Interviewer: A phenylalanine on one helix stands out at this site. The target is a helix-turn-helix domain-containing protein from the Telluria group, and the binder is a nanobody, numbered sequentially along its chain.

Target: MEQNIPLVFGKVLRKLRLAAGLTQEELGFAADLQRKYISLLELGTQQPTLTSIVKLSVALKMRPGRILDMMDERELPAERDVGQ

Starting nanobody: EVQLVESGGGLVQPGGSLRLSCAASGSISNILIKAWYRQAPGKGRELVAGILNGGRLKYADSVKGRFTISRDNAKNTLYLQMNSLRPEDTAVYYCAFFIYRRGSPSVTKYWGQGTLVTVSS

Here is the predicted structure of the unmutated complex.
């Protein structure tokens, strides 16, 4: 994992949110988090709590660990991930 | 495809009450959010109240204690009970269902045509 964990997490979160078709306000509503907090996370100016990662994963229909795995995949060539 | 039809809007005096209904039809599954939004003339659309998939409710601060969102899942109907209405509640009210696409975190947003609520003495 790179030293820039908040920045990498923010980039992954933004891509997932946009792929879901949600605004920051809508994602915040779905995850029970404030829109300002979503914005700070996406900008990489705040590191997410474990609770926030779980809430976001539920709203995005993902396992919490999958979001973290995507942070690694962003830095390395993608391998075949067949975790059904 | 999902179709949403709002009803129950109208003209009411300040302090009055209205109940909005939103009938949903079509292939309805994997709902993320059911919500009421409103848009006053010259302003953006804002969330009024919503129900999350797990049943958790959310209200805009401006309507807390006056408005109640509810649902009838068997009839695929969403309700908004509006009490103690104020002139600033005047707006077109829209029903919205945000629904996950099958096998994807991608969300499709369905909107009704809107129903006008006018609060005026």
């Amino acid at each position: 994992m790179e030293q820039n964990i908040p920045l990498v997490f923010g980039k992954v979160l933004r891509k997932l949110r946009l792929a879901a078709g949600l605004t920051q306000e809508e994602l915040g509503f779905a995850a029970d988090l404030q829109r300002k907090y979503i914005s700070l996370l996406e900008l990489g100016t705040q590191q997410p709590t474990l609770t926030s990662i779980v809430k976001l994963s539920v709203a995005l229909k993902m396992r919490p660990g999958r979001i973290l795995d995507m942070m690694d995949e962003r830095e390395l060539p993608a391998e075949r991930d067949v975790g059904q | 495809e999902v179709q949403l039809v709002e009803s129950g809007g109208g003209l009411v005096q300040p302090g009055g009450s209205l109940r909005l209904s939103c009938a949903a039809s079509g292939s309805i599954s994997n709902i993320l959010i059911k919500a009421w939004y409103r848009q006053a003339p010259g302003k953006g659309r804002e969330l009024v109240a919503g129900i999350l998939n797990g049943g958790r409710l959310k209200y805009a601060d401006s309507v807390k204690g006056r408005f109640t969102i509810s649902r009838d899942n068997a009839k695929n109907t969403l309700y908004l009970q509006m009490n103690s209405l104020r002139p600033e509640d005047t707006a077109v009210y829209y029903c919205a269902f945000f629904i996950y696409r099958r096998g994807s975190p991608s969300v499709t947003k369905y909107w009704g045509q809107g129903t006008l609520v006018t609060v005026s003495s």

How do they meet?

Designer: That residue, target Phe29, lies against the nanobody's Ile33, Leu47, Leu52 and Lys58. Nearby, the target offers acidic Glu25, Glu26 and Asp32, nonpolar Leu22 and Ala30, and basic Lys61. All structures and outcomes here are computed predictions, not measurements.

Interviewer: We begin with T108P, at a CDR3 threonine with no steady target contact. What happens?

Designer: It ranks far worse, and the nanobody cannot be placed with confidence. Proline may constrain the backbone unfavorably in this particular sequence, but the contacts offer no explanation.

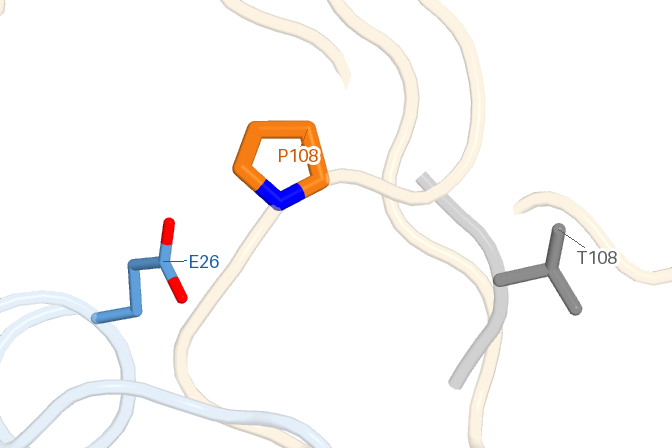
T108P overlaid on the parent pose near target Glu26, with the old side chain gray, the new one orange and target residues blue. Only one of the repeated predictions is pictured each time, with dashes for its possible hydrogen bonds; the text goes by what most predictions agree on, which may be fewer bonds.

Interviewer: CDR3's Tyr100 hydrogen-bonds to the backbone of target Ala59 and rests against Lys61. What does Y100D do?

Designer: It brings a large predicted loss, with no reliable binding position. Aspartate could in principle pair with lysine, but it probably lacks the ring's reach and packing surface.

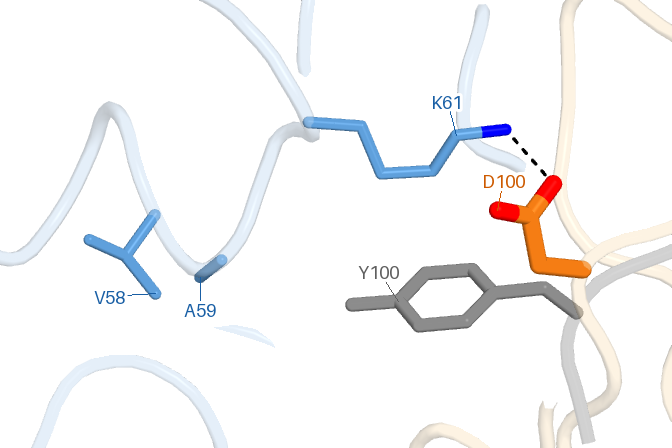
Y100D beside target Val58, Ala59 and Lys61.

Interviewer: And L52I with K109T?

Designer: Leu52 in CDR2 touches target Phe29 and Ala30, while Lys109 in CDR3 forms a salt bridge with Glu26 and a hydrogen bond to Gly21's backbone. The pair ranks far worse, leaving the complex uncertain. Lost charge or altered branching could be responsible.

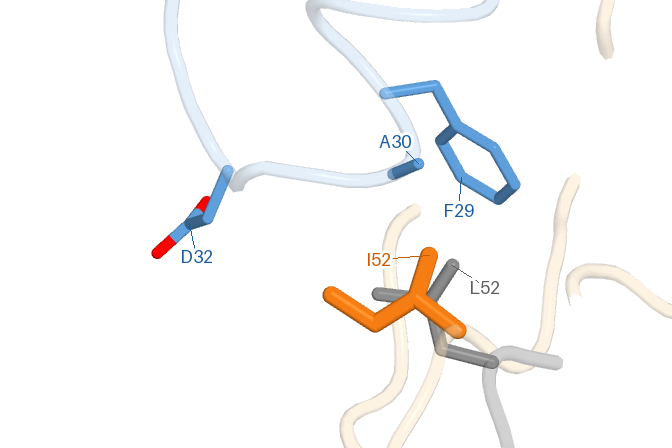
L52I near target Phe29, Ala30 and Asp32.

Interviewer: Y100Q returns to the tyrosine that meets target Ala59 and Lys61. How does glutamine fare?

Designer: It is predicted to impair binding severely, and no dependable arrangement emerges. Since a neutral replacement also suffers, the missing tyrosine seems to matter more than aspartate's charge.

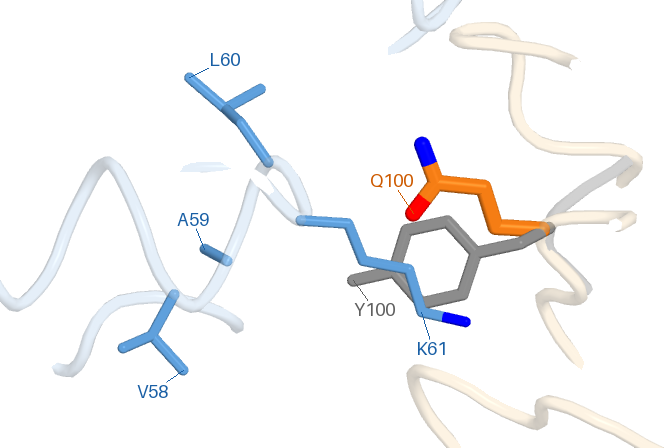
Y100Q with target Val58, Ala59, Leu60 and Lys61.

Interviewer: What about G50I in CDR2 with P105L in CDR3? The glycine grazes target Phe29, and the proline grazes Ala20 and Leu60.

Designer: The ranking hardly moves, so the parent sequence stays. Ile50 presses against Phe29, and Leu105 brushes Ala19 and Ala20. Binder Leu32 and Leu52 gain contact with Ala59 and Asp32 respectively, but Ile33 and Lys58 leave Phe29, so gains and losses may cancel.

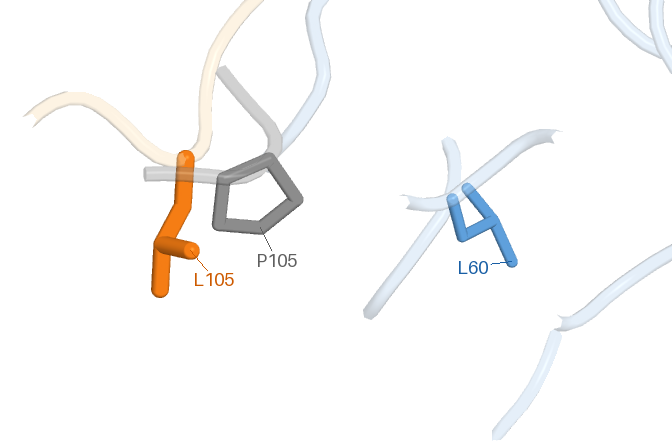
P105L near target Leu60.

Interviewer: This round combines R56L and Y100T. What do the old residues touch, and what follows?

Designer: CDR2's Arg56 makes a salt bridge with target Asp32 and hydrogen-bonds to Phe29's backbone, while Tyr100 meets Ala59 and Lys61. The modelled interaction gets weaker, and its geometry is unclear. Both changes remove side chains that make contacts, so neither can take the blame alone.

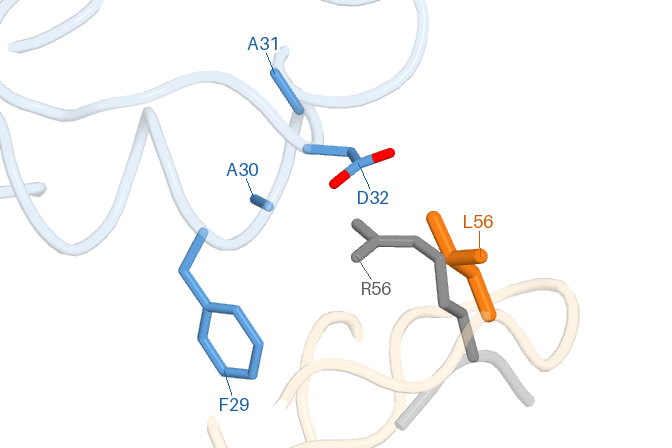
R56L beside target Phe29, Ala30, Ala31 and Asp32.

Interviewer: In CDR1, Leu32 sits against target Leu22 and Ala30. What comes of L32D?

Designer: A large predicted loss, without a convincing docked structure. Burying a carboxylate against those nonpolar side chains is probably costly.

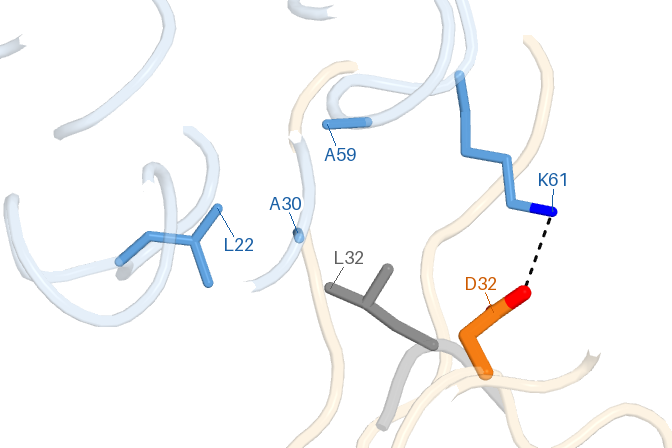
L32D among target Leu22, Ala30, Ala59 and Lys61.

Interviewer: And K58H, at the CDR2 lysine lying against target Phe29?

Designer: That is predicted to improve binding, and it enters the parent sequence. His58 keeps the Phe29 contact and adds a hydrogen bond to target Glu25. Its flat, polar ring seems suited to serving an aromatic and an acidic neighbor at once.

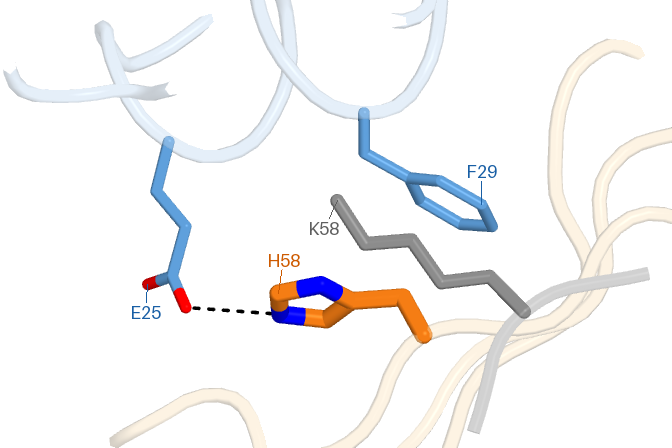
K58H with target Glu25 and Phe29.

Interviewer: S29V in CDR1 comes with N53D in CDR2. Neither old residue consistently touches the target. Is there an effect?

Designer: Predicted binding is about the same, and neither is kept. The new side chains make no steady contact either, which likely explains it.

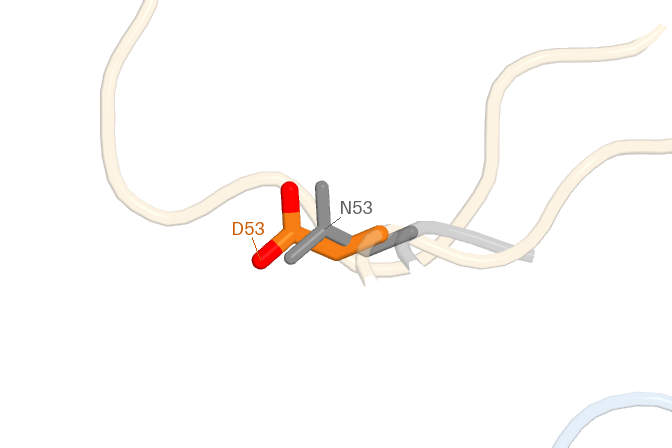
N53D, with no target residue close enough to draw.

Interviewer: Arg56 now hydrogen-bonds to the backbones of target Phe29 and Ala30, besides pairing with Asp32. What does R56F do?

Designer: The modelled interaction gets much weaker, with no trustworthy placement. A phenyl ring supplies neither positive charge nor hydrogen-bond donors, and its rigid bulk may also fit poorly.

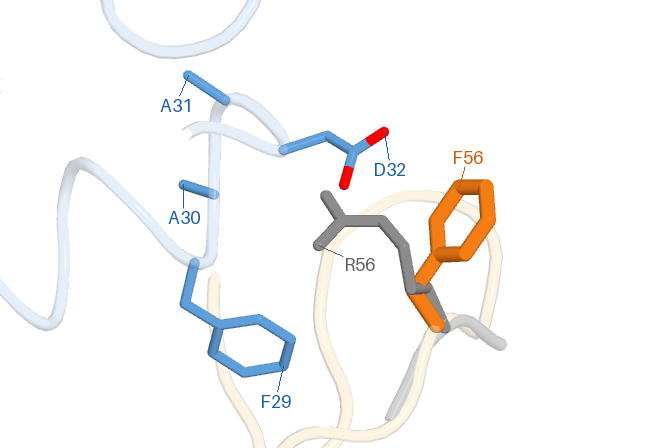
R56F overlaid on the parent pose by target Phe29, Ala30, Ala31 and Asp32.

Interviewer: How about K109E, at the lysine linked to target Gly21 and Glu26?

Designer: It ranks far worse, and the binding position becomes uncertain. Reversing the charge probably turns attraction to Glu26 into repulsion.

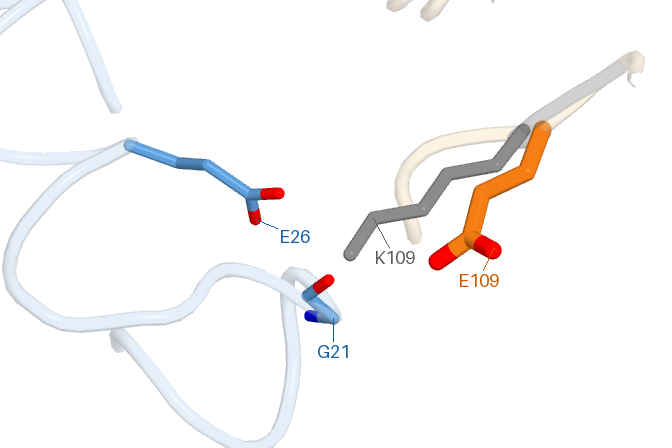
K109E overlaid on the parent pose by target Gly21 and Glu26.

Interviewer: R56I puts isoleucine where arginine engages target Phe29, Ala30 and Asp32. What is the result?

Designer: A predicted loss. Ile56 only skims Asp32, and although binder Tyr100 gains a hydrogen bond to Val58's backbone, that apparently cannot replace arginine's polar network.

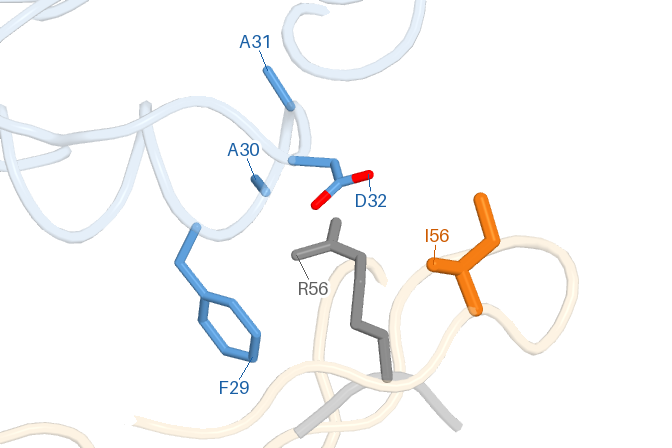
R56I near target Phe29, Ala30, Ala31 and Asp32.

Interviewer: And I51V, at a CDR2 residue in marginal contact with target Phe29?

Designer: It ranks about level and is not carried forward. Valine touches Phe29 just as lightly, suggesting that isoleucine's extra carbon contributes little.

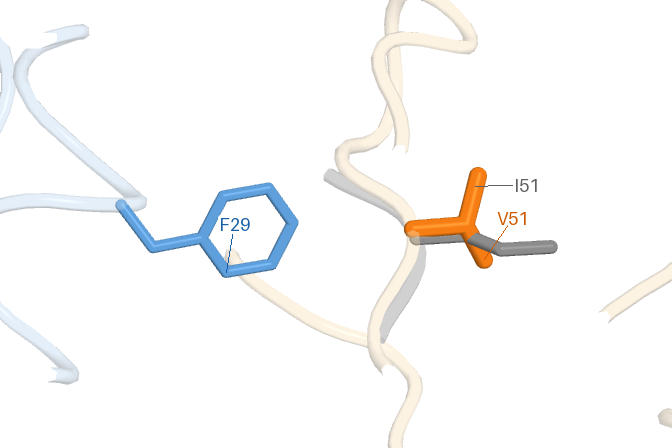
I51V beside target Phe29.

Interviewer: Phe98 in CDR3 leans on target Leu22 and Glu26. What happens with F98L?

Designer: It ranks better and joins K58H in the parent sequence. Leu98 still rests against Glu26, though the Leu22 packing goes, as does binder Lys109's hydrogen bond to Gly21. A smaller side chain might ease crowding, but the contacts alone do not explain the gain.

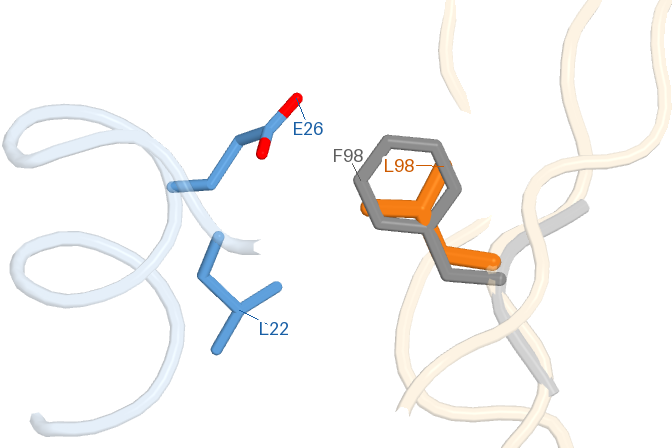
F98L with target Leu22 and Glu26.

Interviewer: With Leu98 in place, Arg56 still holds target Phe29, Ala30 and Asp32. How does R56I fare here?

Designer: Again it is predicted to impair binding. Isoleucine now fits against Asp32, but simple contact seems a poor substitute for a salt bridge and hydrogen bonds.

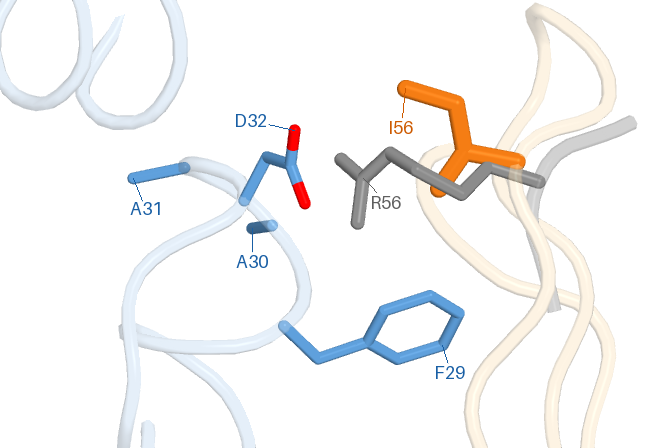
R56I alongside target Phe29, Ala30, Ala31 and Asp32.

Interviewer: This round pairs V107I with T108P in CDR3. Val107 shares a backbone hydrogen bond with target Ala20 and touches Leu22, while Thr108 has no stable partner. What is predicted?

Designer: A gain, and both changes enter the parent sequence. Ile107 keeps the backbone bond and nestles against Ala20, while Pro108 makes no steady contact. Binder Pro105 settles against Ala19 and Lys109 regains its Gly21 bond, though Leu98 eases off Glu26.

T108P alone ranks far worse in the starting sequence, so its effect appears to depend on Ile107 or the other adopted changes. Neither member of the pair can be credited separately.

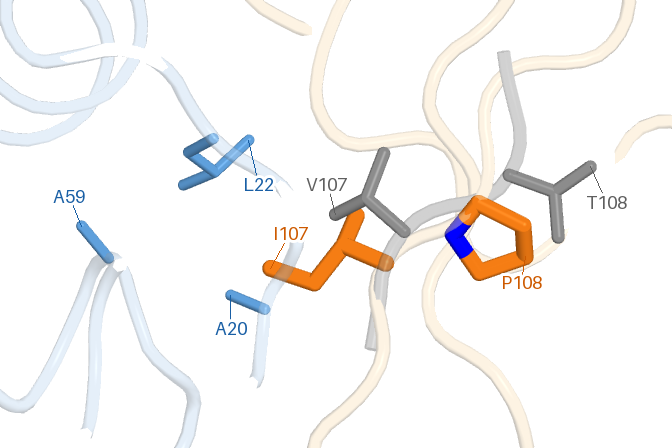
V107I and T108P near target Ala20, Leu22 and Ala59.

Interviewer: Leu98 now only brushes target Leu22 and Glu26. What about reverting it with L98F?

Designer: The modelled interaction gets weaker, so leucine stays. Phenylalanine presses on both residues, but the nanobody's framework Tyr37 loses its packing against Glu26. The two rings may compete for space, which would fit leucine's advantage in both comparisons.

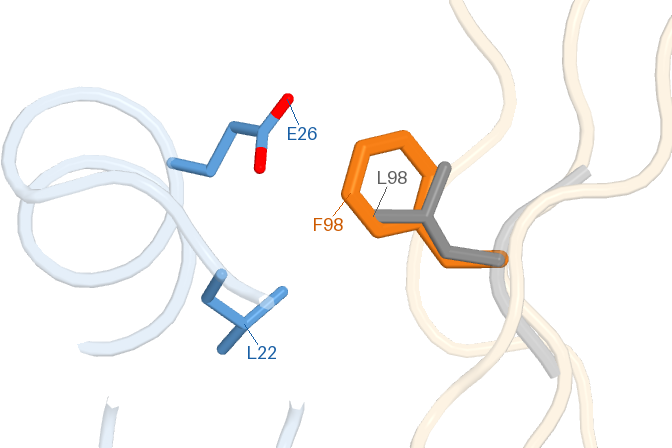
L98F beside target Leu22 and Glu26.

Interviewer: And N30D, where the CDR1 asparagine just reaches target Lys61?

Designer: The ranking is essentially unchanged, and asparagine stays. Asp30 does form a salt bridge with Lys61, but the cost of taking water away from both charges may offset it.

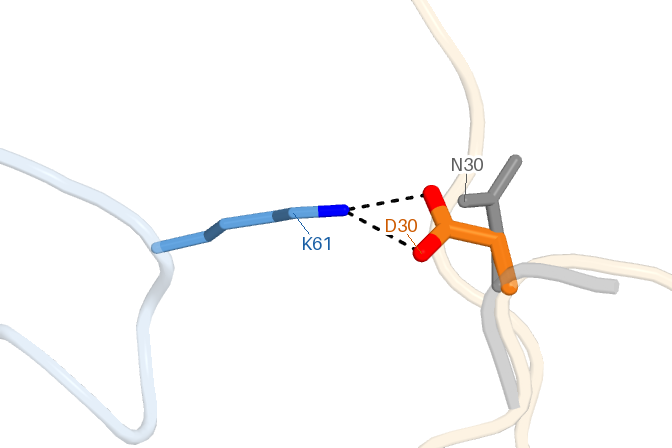
N30D with target Lys61.

Interviewer: Ile107 meets target Ala20 through both backbone bonding and packing. What does I107Y do?

Designer: It produces a large predicted loss. Tyr107 keeps the backbone bond, reaches Leu22 and Lys61, and hydrogen-bonds to Ala59's backbone. The backbones of binder Arg101, Ser104 and Ser106 also bond to Lys61. However, Tyr100 loses its Ala59 bond, and Leu32 and Leu52 come off target Ala30. The bulky ring probably displaces contacts worth more than those it creates.

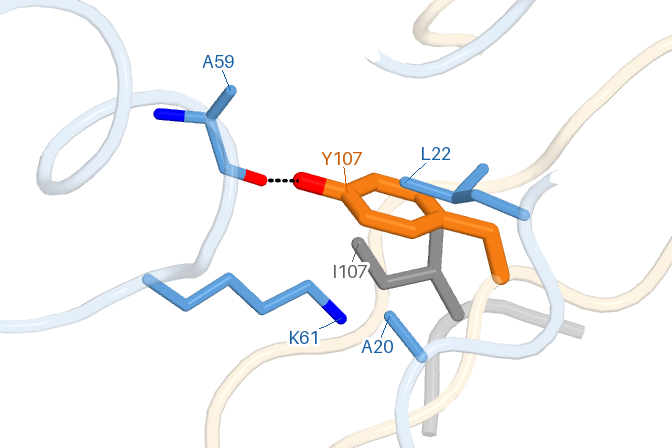
I107Y among target Ala20, Leu22, Ala59 and Lys61.

Interviewer: Which design ranks best overall?

Designer: The one carrying K58H, F98L, V107I and T108P. It ranks far better than the start, and its interface is confidently predicted.

Final nanobody: EVQLVESGGGLVQPGGSLRLSCAASGSISNILIKAWYRQAPGKGRELVAGILNGGRLHYADSVKGRFTISRDNAKNTLYLQMNSLRPEDTAVYYCAFLIYRRGSPSIPKYWGQGTLVTVSS

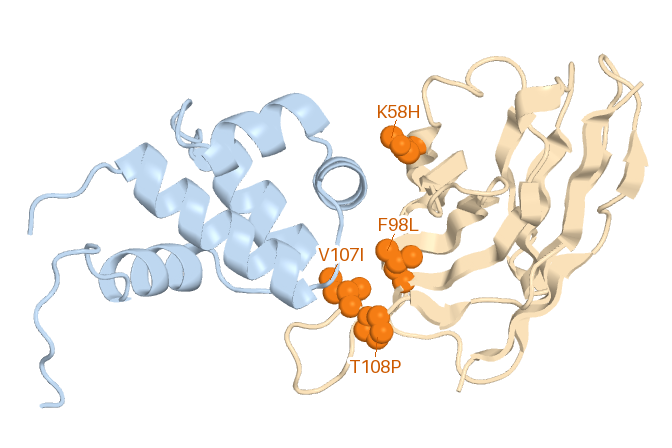
The whole final complex, with the target pale blue, the binder pale orange and side chains that differ from the start as orange spheres.

Interviewer: So what does this target want from a binder?

Designer: The predictions favor nonpolar cover over target Phe29 and Ala30, supplied by binder Leu32, Ile33 and Leu52. Around it they favor matched polar partners: Arg56 for target Asp32 and the neighboring backbone, His58 for Glu25, and Lys109 with Tyr37 for Glu26. In CDR3, they prefer tyrosine at 100 to reach target Ala59 and Lys61, leucine over phenylalanine at 98, and Ile107 against Ala20, accompanied by Pro108.

They argue against acids at binder positions 32, 100 and 109, nonpolar replacements for Arg56, tyrosine at 107, and Pro108 alone in the starting sequence. Extra contacts do not guarantee a predicted gain, especially when they displace existing ones.